# Shaping a nanobody against an AbiEi antitoxin

An aspartate sits on a helix near the end of an archaeal protein, its negative charge set between a valine and a methionine, with lysines about a turn away. That mixed surface belongs to our target, a type IV toxin-antitoxin system AbiEi family antitoxin domain-containing protein.

The target sequence: MSKLKITEEVLKAVESSPFGIASLEVLGSLQLCSFPTLKTTISRLNRAGRIIRVKRGVYSATPVRDPYALAQAIFGGYVGFSGALYLHKLNTEMPFTIIIVTPHLSKTRSFGEYEFRAVALGDRAVGFERLGNCNVSTRAKTLFDCLYLPHYSIEGQKLVEAFSQAKLERKEWKEFEYYVKKFAGKKAAVDMFEVKKLIQRS

The starting binder, a nanobody: EVQLVESGGGQVETGGSLRLSCQASGSIDDLNAMAWFRQRPGKEREFVATIFNRLGLITYGSSVKGRFTISRDNAKSTVYLQMNSLKPEDTAVYYCYAKSEGGESWGQGTQVTVSS

Every structure and outcome here is computed, and none has been checked by experiment. Nanobody residues are numbered sequentially along the chain. Each variant is compared with the reference, the best design so far, beginning with a starting nanobody that the modelling cannot place reliably on the target.

## The nanobody's CDR loops

What happens with tryptophan in place of Asn32, arginine in place of Leu55 and aspartate in place of Glu101? These nanobody positions lie in CDR1, CDR2 and CDR3 respectively, and none has a dependable contact yet. The variant underperforms in silico. Its placement remains uncertain, so contacts cannot explain why.

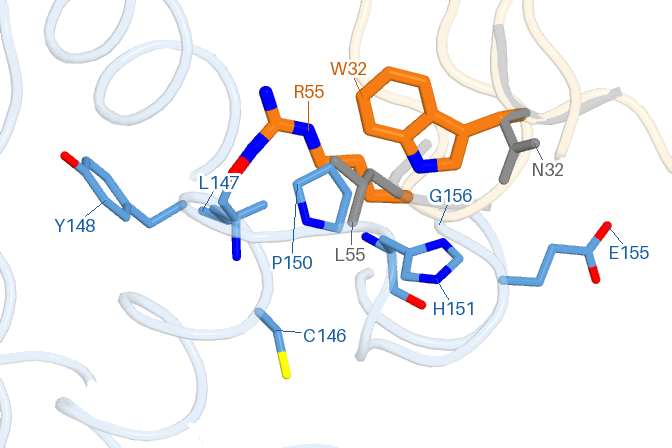
Arginine in place of Leu55 and tryptophan in place of Asn32 near target Leu147, Tyr148 and Pro150, with the old binder laid onto the new pose, old side chains gray, new ones orange and target residues blue. Throughout, dashed lines are the polar contacts of just the one model drawn; some don't hold up in repeat predictions, and the text doesn't count them.

How does CDR2 respond to valine in place of Leu55, phenylalanine in place of Leu57 and asparagine in place of Thr59? The old residues have no established partners. Predicted affinity decreases, and there is still no trustworthy pose to interpret.

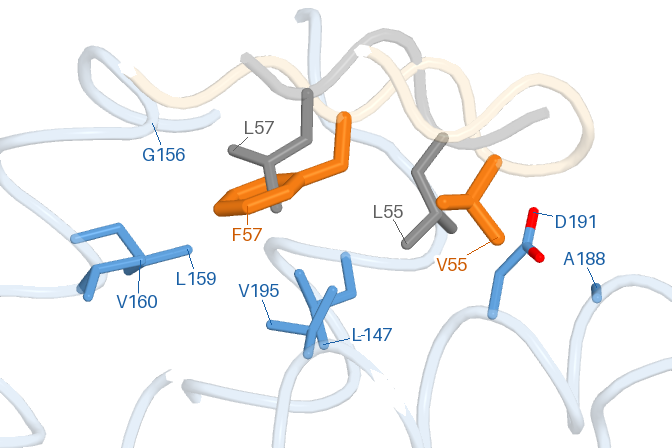
Phenylalanine in place of Leu57 and valine in place of Leu55, with target Leu147, Val160, Asp191 and Val195.

What about leucine in place of Asn32, lysine in place of Leu55 and aspartate in place of Leu57? Again the original contacts are unknown. The combination is predicted to diminish binding. It trades two hydrophobic CDR2 side chains for charges, but without a settled pose we cannot tell whether that is the cause.

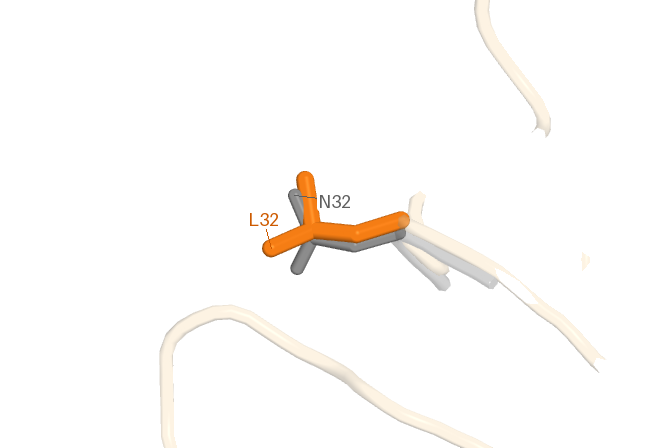
Leucine in place of Asn32, with the old binder laid onto the new pose and no target residue close enough to draw.

And glycine in place of Leu55, isoleucine in place of Leu57 and methionine in place of Glu101, all still without defined partners? Predicted affinity stays about level, and the nanobody's position remains unresolved.

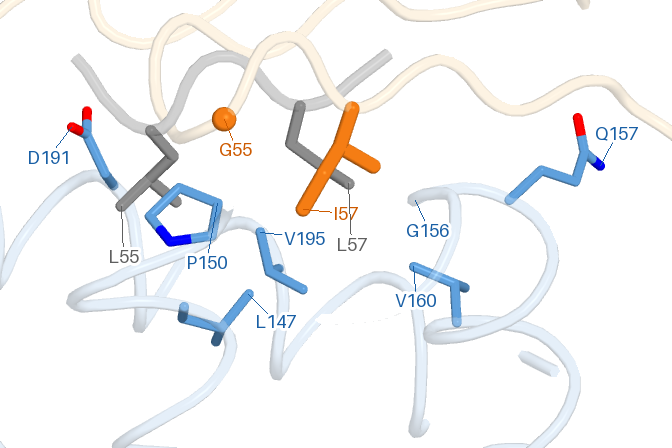
Isoleucine in place of Leu57 and glycine in place of Leu55, with target Leu147, Gly156, Val160 and Asp191.

What comes of isoleucine in place of Leu55 and threonine in place of Ser100, in CDR3? Neither old residue has a reliable contact. This variant outperforms the start by a wide margin in silico and becomes the reference.

The nanobody now has a credible pose. Its Ile55 rests against target Ala188, Asp191 and Met192 and makes a backbone hydrogen bond to Asp191, while its Thr100 only grazes target Val190. Isoleucine branches close to the backbone and may both steady the loop and fit this partly hydrophobic patch. Branching alone seems insufficient, since the earlier valine variant found no pose, though it carried other mutations. Nor can we separate Ile55's contribution from Thr100's.

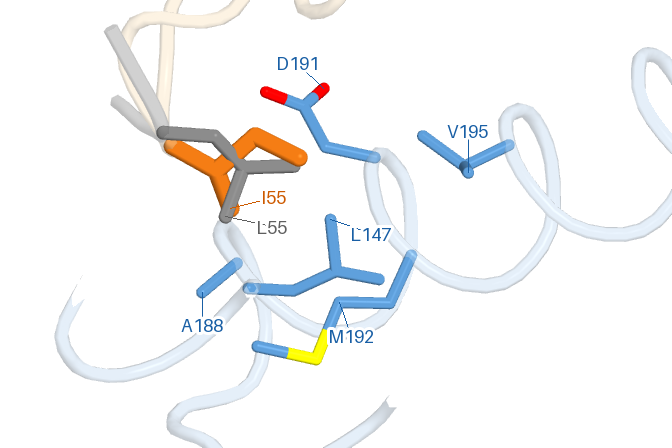
Isoleucine in place of Leu55, with target Leu147, Ala188, Asp191, Met192 and Val195.

## Around the target's Gln157 and Val190

What do tyrosine in place of Ile58 and asparagine in place of Thr100 do? In the reference, Ile58 of CDR2 brushes target Gln157, and Thr100 brushes Val190. Predicted affinity decreases. Tyr58 makes only glancing contact with target Gly156 and Gln157, Asn100 has no steady partner, and the nanobody's Lys99 loses its salt bridge to target Glu194. Neither new side chain appears to offer much in return.

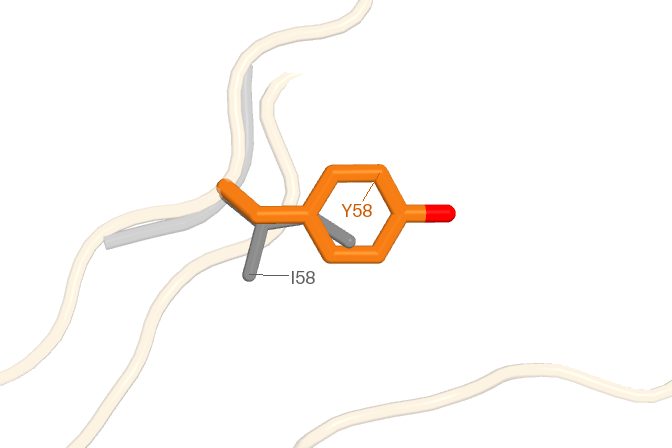
Tyrosine in place of Ile58, with no target residue close enough to draw.

How does the nanobody fare with proline in place of Ile58, serine in place of Tyr97 and leucine in place of Glu101? The old residues touch the target lightly: Ile58 at Gln157, Tyr97 of CDR3 at Glu194, and Glu101 at Lys186, Lys187 and Val190. The mutations are predicted to diminish binding sharply, and the pose becomes unreliable. Such faint contacts hardly explain this. Proline may distort the backbone, or removing the tyrosine ring may leave CDR3 poorly supported.

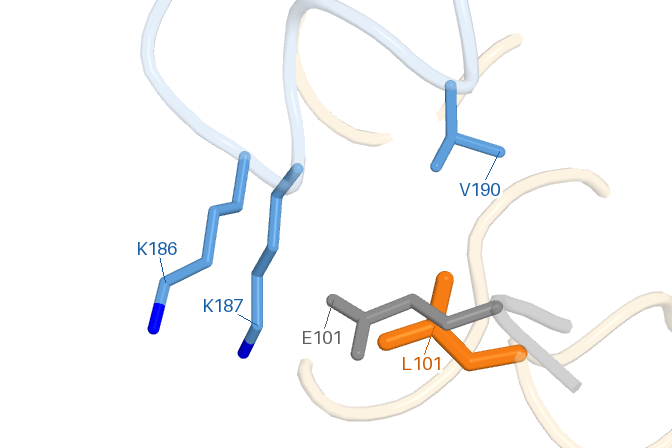
Leucine in place of Glu101, with target Lys186, Lys187 and Val190.

What follows from glutamine in place of Ile58, glycine in place of Thr59 and arginine in place of Lys99? Ile58 skims target Gln157, and Thr59 hydrogen-bonds to it. Lys99 lies against target Val190 and Glu194, forming a salt bridge with the latter while sitting near the like charge of target Lys197. The variant underperforms badly in silico.

Gln58 makes a backbone hydrogen bond to Gln157, Gly59 just reaches target Leu198, and Arg99 keeps the salt bridge but leaves Val190. Elsewhere, the nanobody's Phe47 and Thr50 gain packing on target Arg201 and Leu198 respectively, and its Arg54 gains a salt bridge to Asp191. However, its Asn53 and Arg54 lose their backbone hydrogen bonds to Asp191, and Ile55 leaves Ala188. This suggests that the way CDR2 cradles the aspartate matters more than the added contacts.

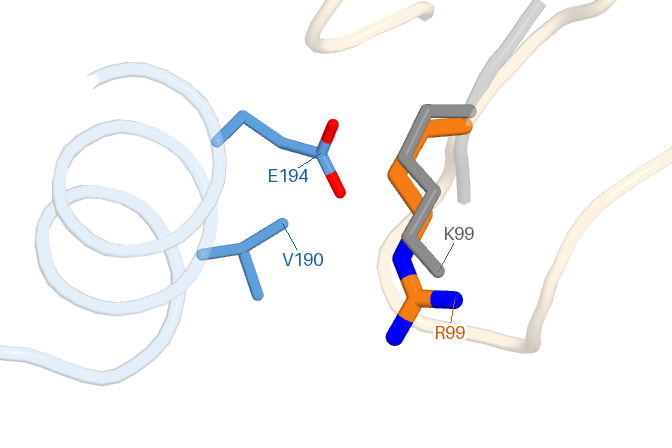
Arginine in place of Lys99, with target Val190 and Glu194.

What changes with serine in place of Asn53, isoleucine in place of Glu101 and serine in place of Gly103? Asn53 makes a backbone hydrogen bond to target Asp191, Glu101 grazes target Lys186, Lys187 and Val190, and Gly103 of CDR3 has no lasting contact. Predicted affinity increases, and all three mutations enter the reference.

Ser53 preserves the backbone bond, Ser103 stays clear of the target, and Ile101 settles against Val190. A hydrophobic partner for that valine plausibly helps, although no variant isolates it, and the earlier methionine and leucine here brought no gain in their own combinations. The salt bridge from Lys99 to Glu194 disappears, so it seems dispensable.

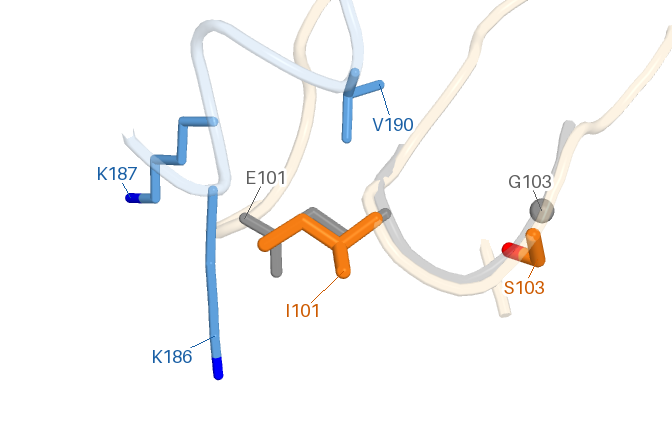
Isoleucine in place of Glu101 and serine in place of Gly103, with target Lys186, Lys187 and Val190.

## CDR2 and the target's Asp191 helix

What is the effect of asparagine in place of Phe52 and alanine in place of Ile58? The nanobody's Phe52 spreads across target Asp191, Glu194, Val195 and Leu198, while Ile58 barely reaches Gln157. Predicted affinity decreases steeply, and no dependable pose survives. A small polar side chain probably cannot cover the helix as the ring does, though trimming Ile58 may contribute.

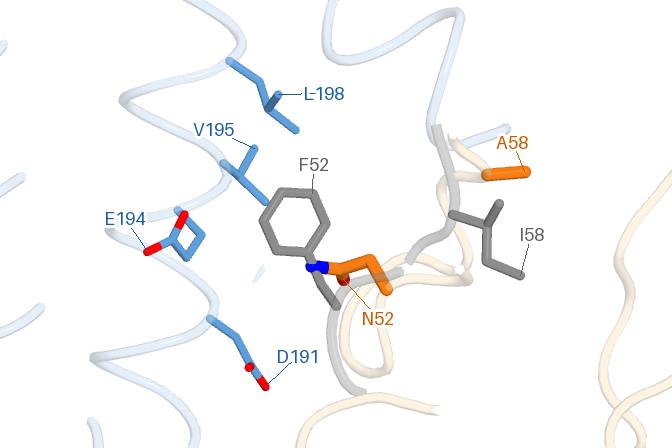
Asparagine in place of Phe52 and alanine in place of Ile58, with target Asp191, Glu194, Val195 and Leu198.

What about glycine in place of Ser53 and lysine in place of Arg54? Both old residues bond to target Asp191 through the backbone, and Arg54 also leans on Asp191 and on the like-charged target Lys187. The pair is predicted to diminish binding. Both backbone bonds persist, and Lys54 lies against target Lys187 and Ala188, but Phe52 slips off Leu198. These small shifts offer no clear explanation, though glycine may loosen the loop.

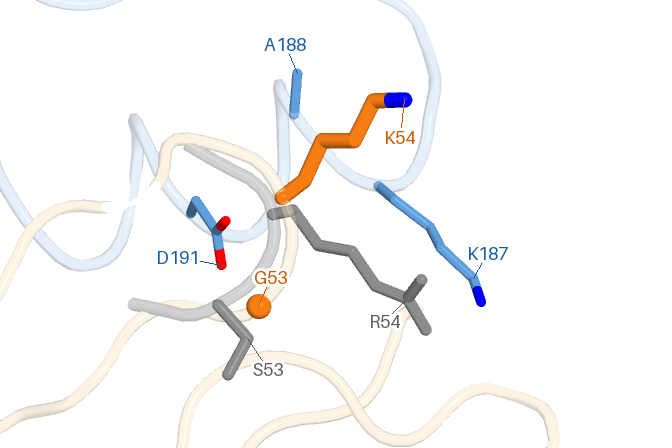
Lysine in place of Arg54 and glycine in place of Ser53, with target Lys187, Ala188 and Asp191.

Where do serine in place of Asp30, tyrosine in place of Phe52 and histidine in place of Ser53 lead? Asp30 of CDR1 lightly touches target Lys187, Phe52 covers the helix from Asp191 to Leu198, and Ser53 makes its backbone bond to Asp191. In silico the variant underperforms by a large margin, and its placement is no longer credible. The added hydroxyl or the bulky histidine might crowd the helix, but their effects cannot be separated.

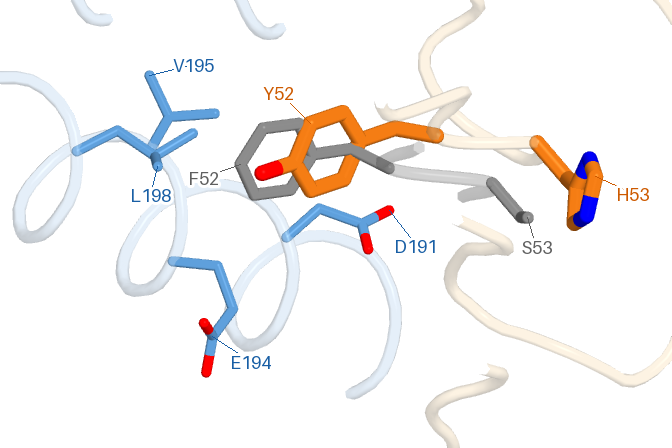
Tyrosine in place of Phe52 and histidine in place of Ser53, with target Asp191, Glu194, Val195 and Leu198.

How do leucine in place of Phe52, proline in place of Arg54 and phenylalanine in place of Leu57 play out? Phe52 lies along the helix, Arg54 contacts target Lys187 and Asp191, and Leu57 rests on target Gly156. Predicted affinity decreases greatly, and the pose is lost. Proline lacks the backbone NH that would donate a hydrogen bond to Asp191, making it one suspect. Reduced coverage at position 52 and extra bulk at 57 are others.

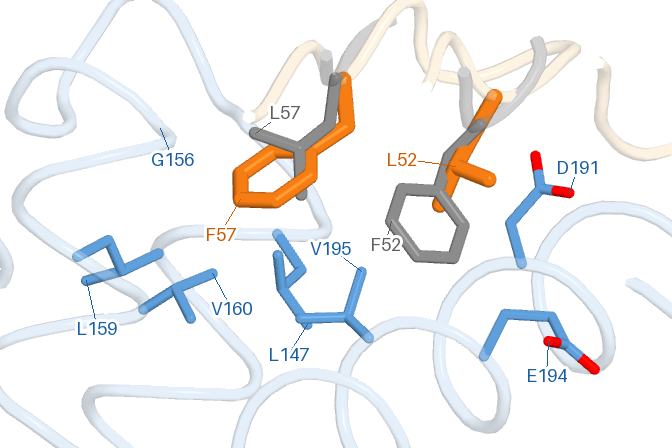
Phenylalanine in place of Leu57 and leucine in place of Phe52, with target Gly156, Val160, Asp191 and Val195.

## CDR2 and the target's Val160 patch

What happens with valine in place of Ile28, aspartate in place of Gly56 and leucine in place of Thr59? Neither Ile28 of CDR1 nor Gly56 of CDR2 touches the target steadily, while Thr59 hydrogen-bonds to target Gln157. The combination is predicted to boost binding and becomes the reference.

Val28 remains out of contact, Asp56 skims target Pro150, and Leu59 nestles against target Gln157 and Val160. The nanobody's Arg54 shifts its packing from Asp191 to Ala188, Ile55 leaves Ala188, and Phe52 leaves Leu198. Leucine's hydrophobic contact may be worth more than threonine's hydrogen bond, though the other mutations could share the credit.

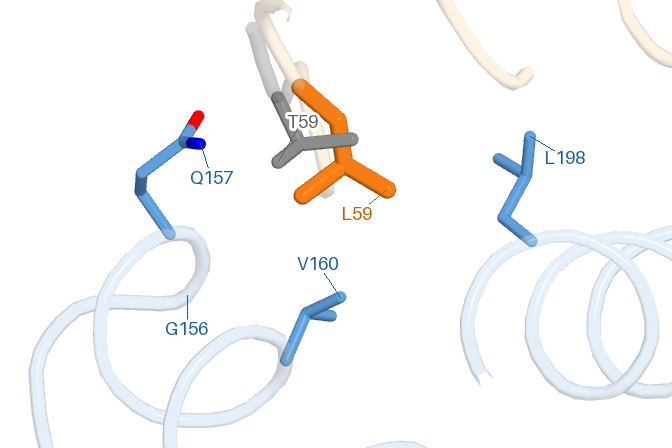
Leucine in place of Thr59, with target Gly156, Gln157, Val160 and Leu198.

What results from asparagine in place of Arg54 and threonine in place of Leu59? Arg54 lies against target Lys187 and Ala188 and keeps its backbone bond to Asp191, while Leu59 covers Gln157 and Val160. The variant underperforms in silico.

Asn54 retains those contacts without the charge clash, and Thr59 meets target Val160 and Leu198. The nanobody's Ile55 regains Ala188, and its Leu57 picks up Val160 and Val195. But its Asn32 stops packing on Lys187, Tyr97 loses a hydrogen bond to Glu194, and Glu104 loses a salt bridge to Lys197. Either mutation may tilt the nanobody at the expense of CDR1 and CDR3.

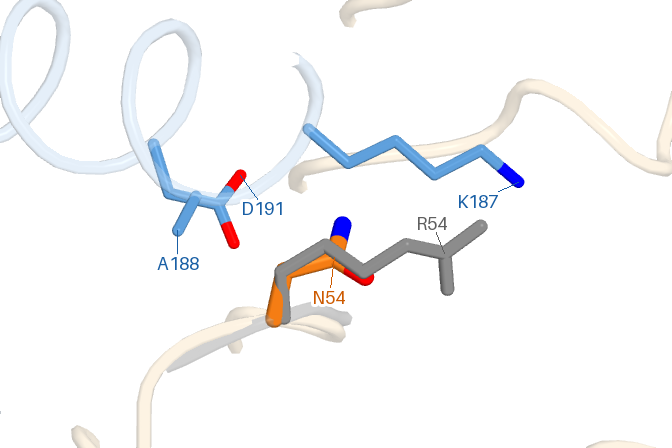
Asparagine in place of Arg54, with target Lys187, Ala188 and Asp191.

## What this surface wants

The best design overall carries Val28, Ser53, Ile55, Asp56, Leu59, Thr100, Ile101 and Ser103. It far outperforms the start in silico, and its interface is modelled with confidence.

Its sequence: EVQLVESGGGQVETGGSLRLSCQASGSVDDLNAMAWFRQRPGKEREFVATIFSRIDLILYGSSVKGRFTISRDNAKSTVYLQMNSLKPEDTAVYYCYAKTIGSESWGQGTQVTVSS

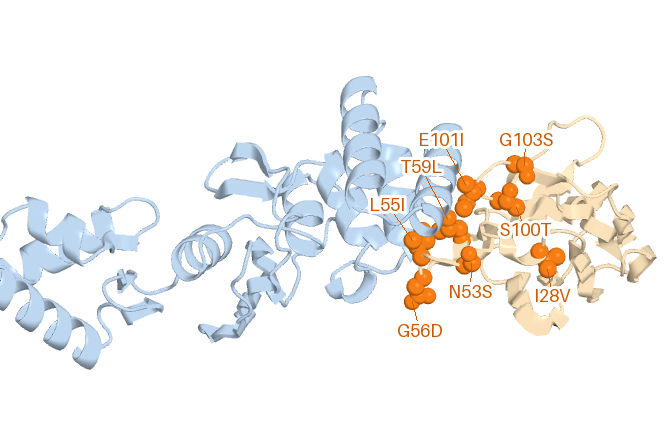
The whole final complex, with the target pale blue, the binder pale orange and side chains that differ from the start shown as orange spheres.

The predictions favor a binder built around the target's Asp191, with hydrogen bonds from the backbone of nanobody residues 53 to 55 and from Asn32. They favor a small serine at 53 and arginine at 54, despite its proximity to target Lys187.

Around this polar center, the preferred nanobody side chains are hydrophobic: Phe52 across target Asp191, Glu194 and Val195, Ile55 on Met192, Ile101 on Val190, Leu57 on Gly156, Leu59 on Gln157 and Val160, and framework Phe47 on Leu198. Polar partners complete the rim, with the nanobody's Tyr97 bonding to Glu194, its Tyr60 making a backbone bond to Gln157, and its Lys65 and Glu104 pairing with Glu161 and Lys197.

Since mutations always came in groups, the cautions are inferences. The predictions argue against replacing Phe52 or the lightly engaged Ile58, putting proline in CDR2, or enlarging Leu57 to phenylalanine. Above all, they disfavor gaining contacts elsewhere at the cost of the backbone's hold on Asp191.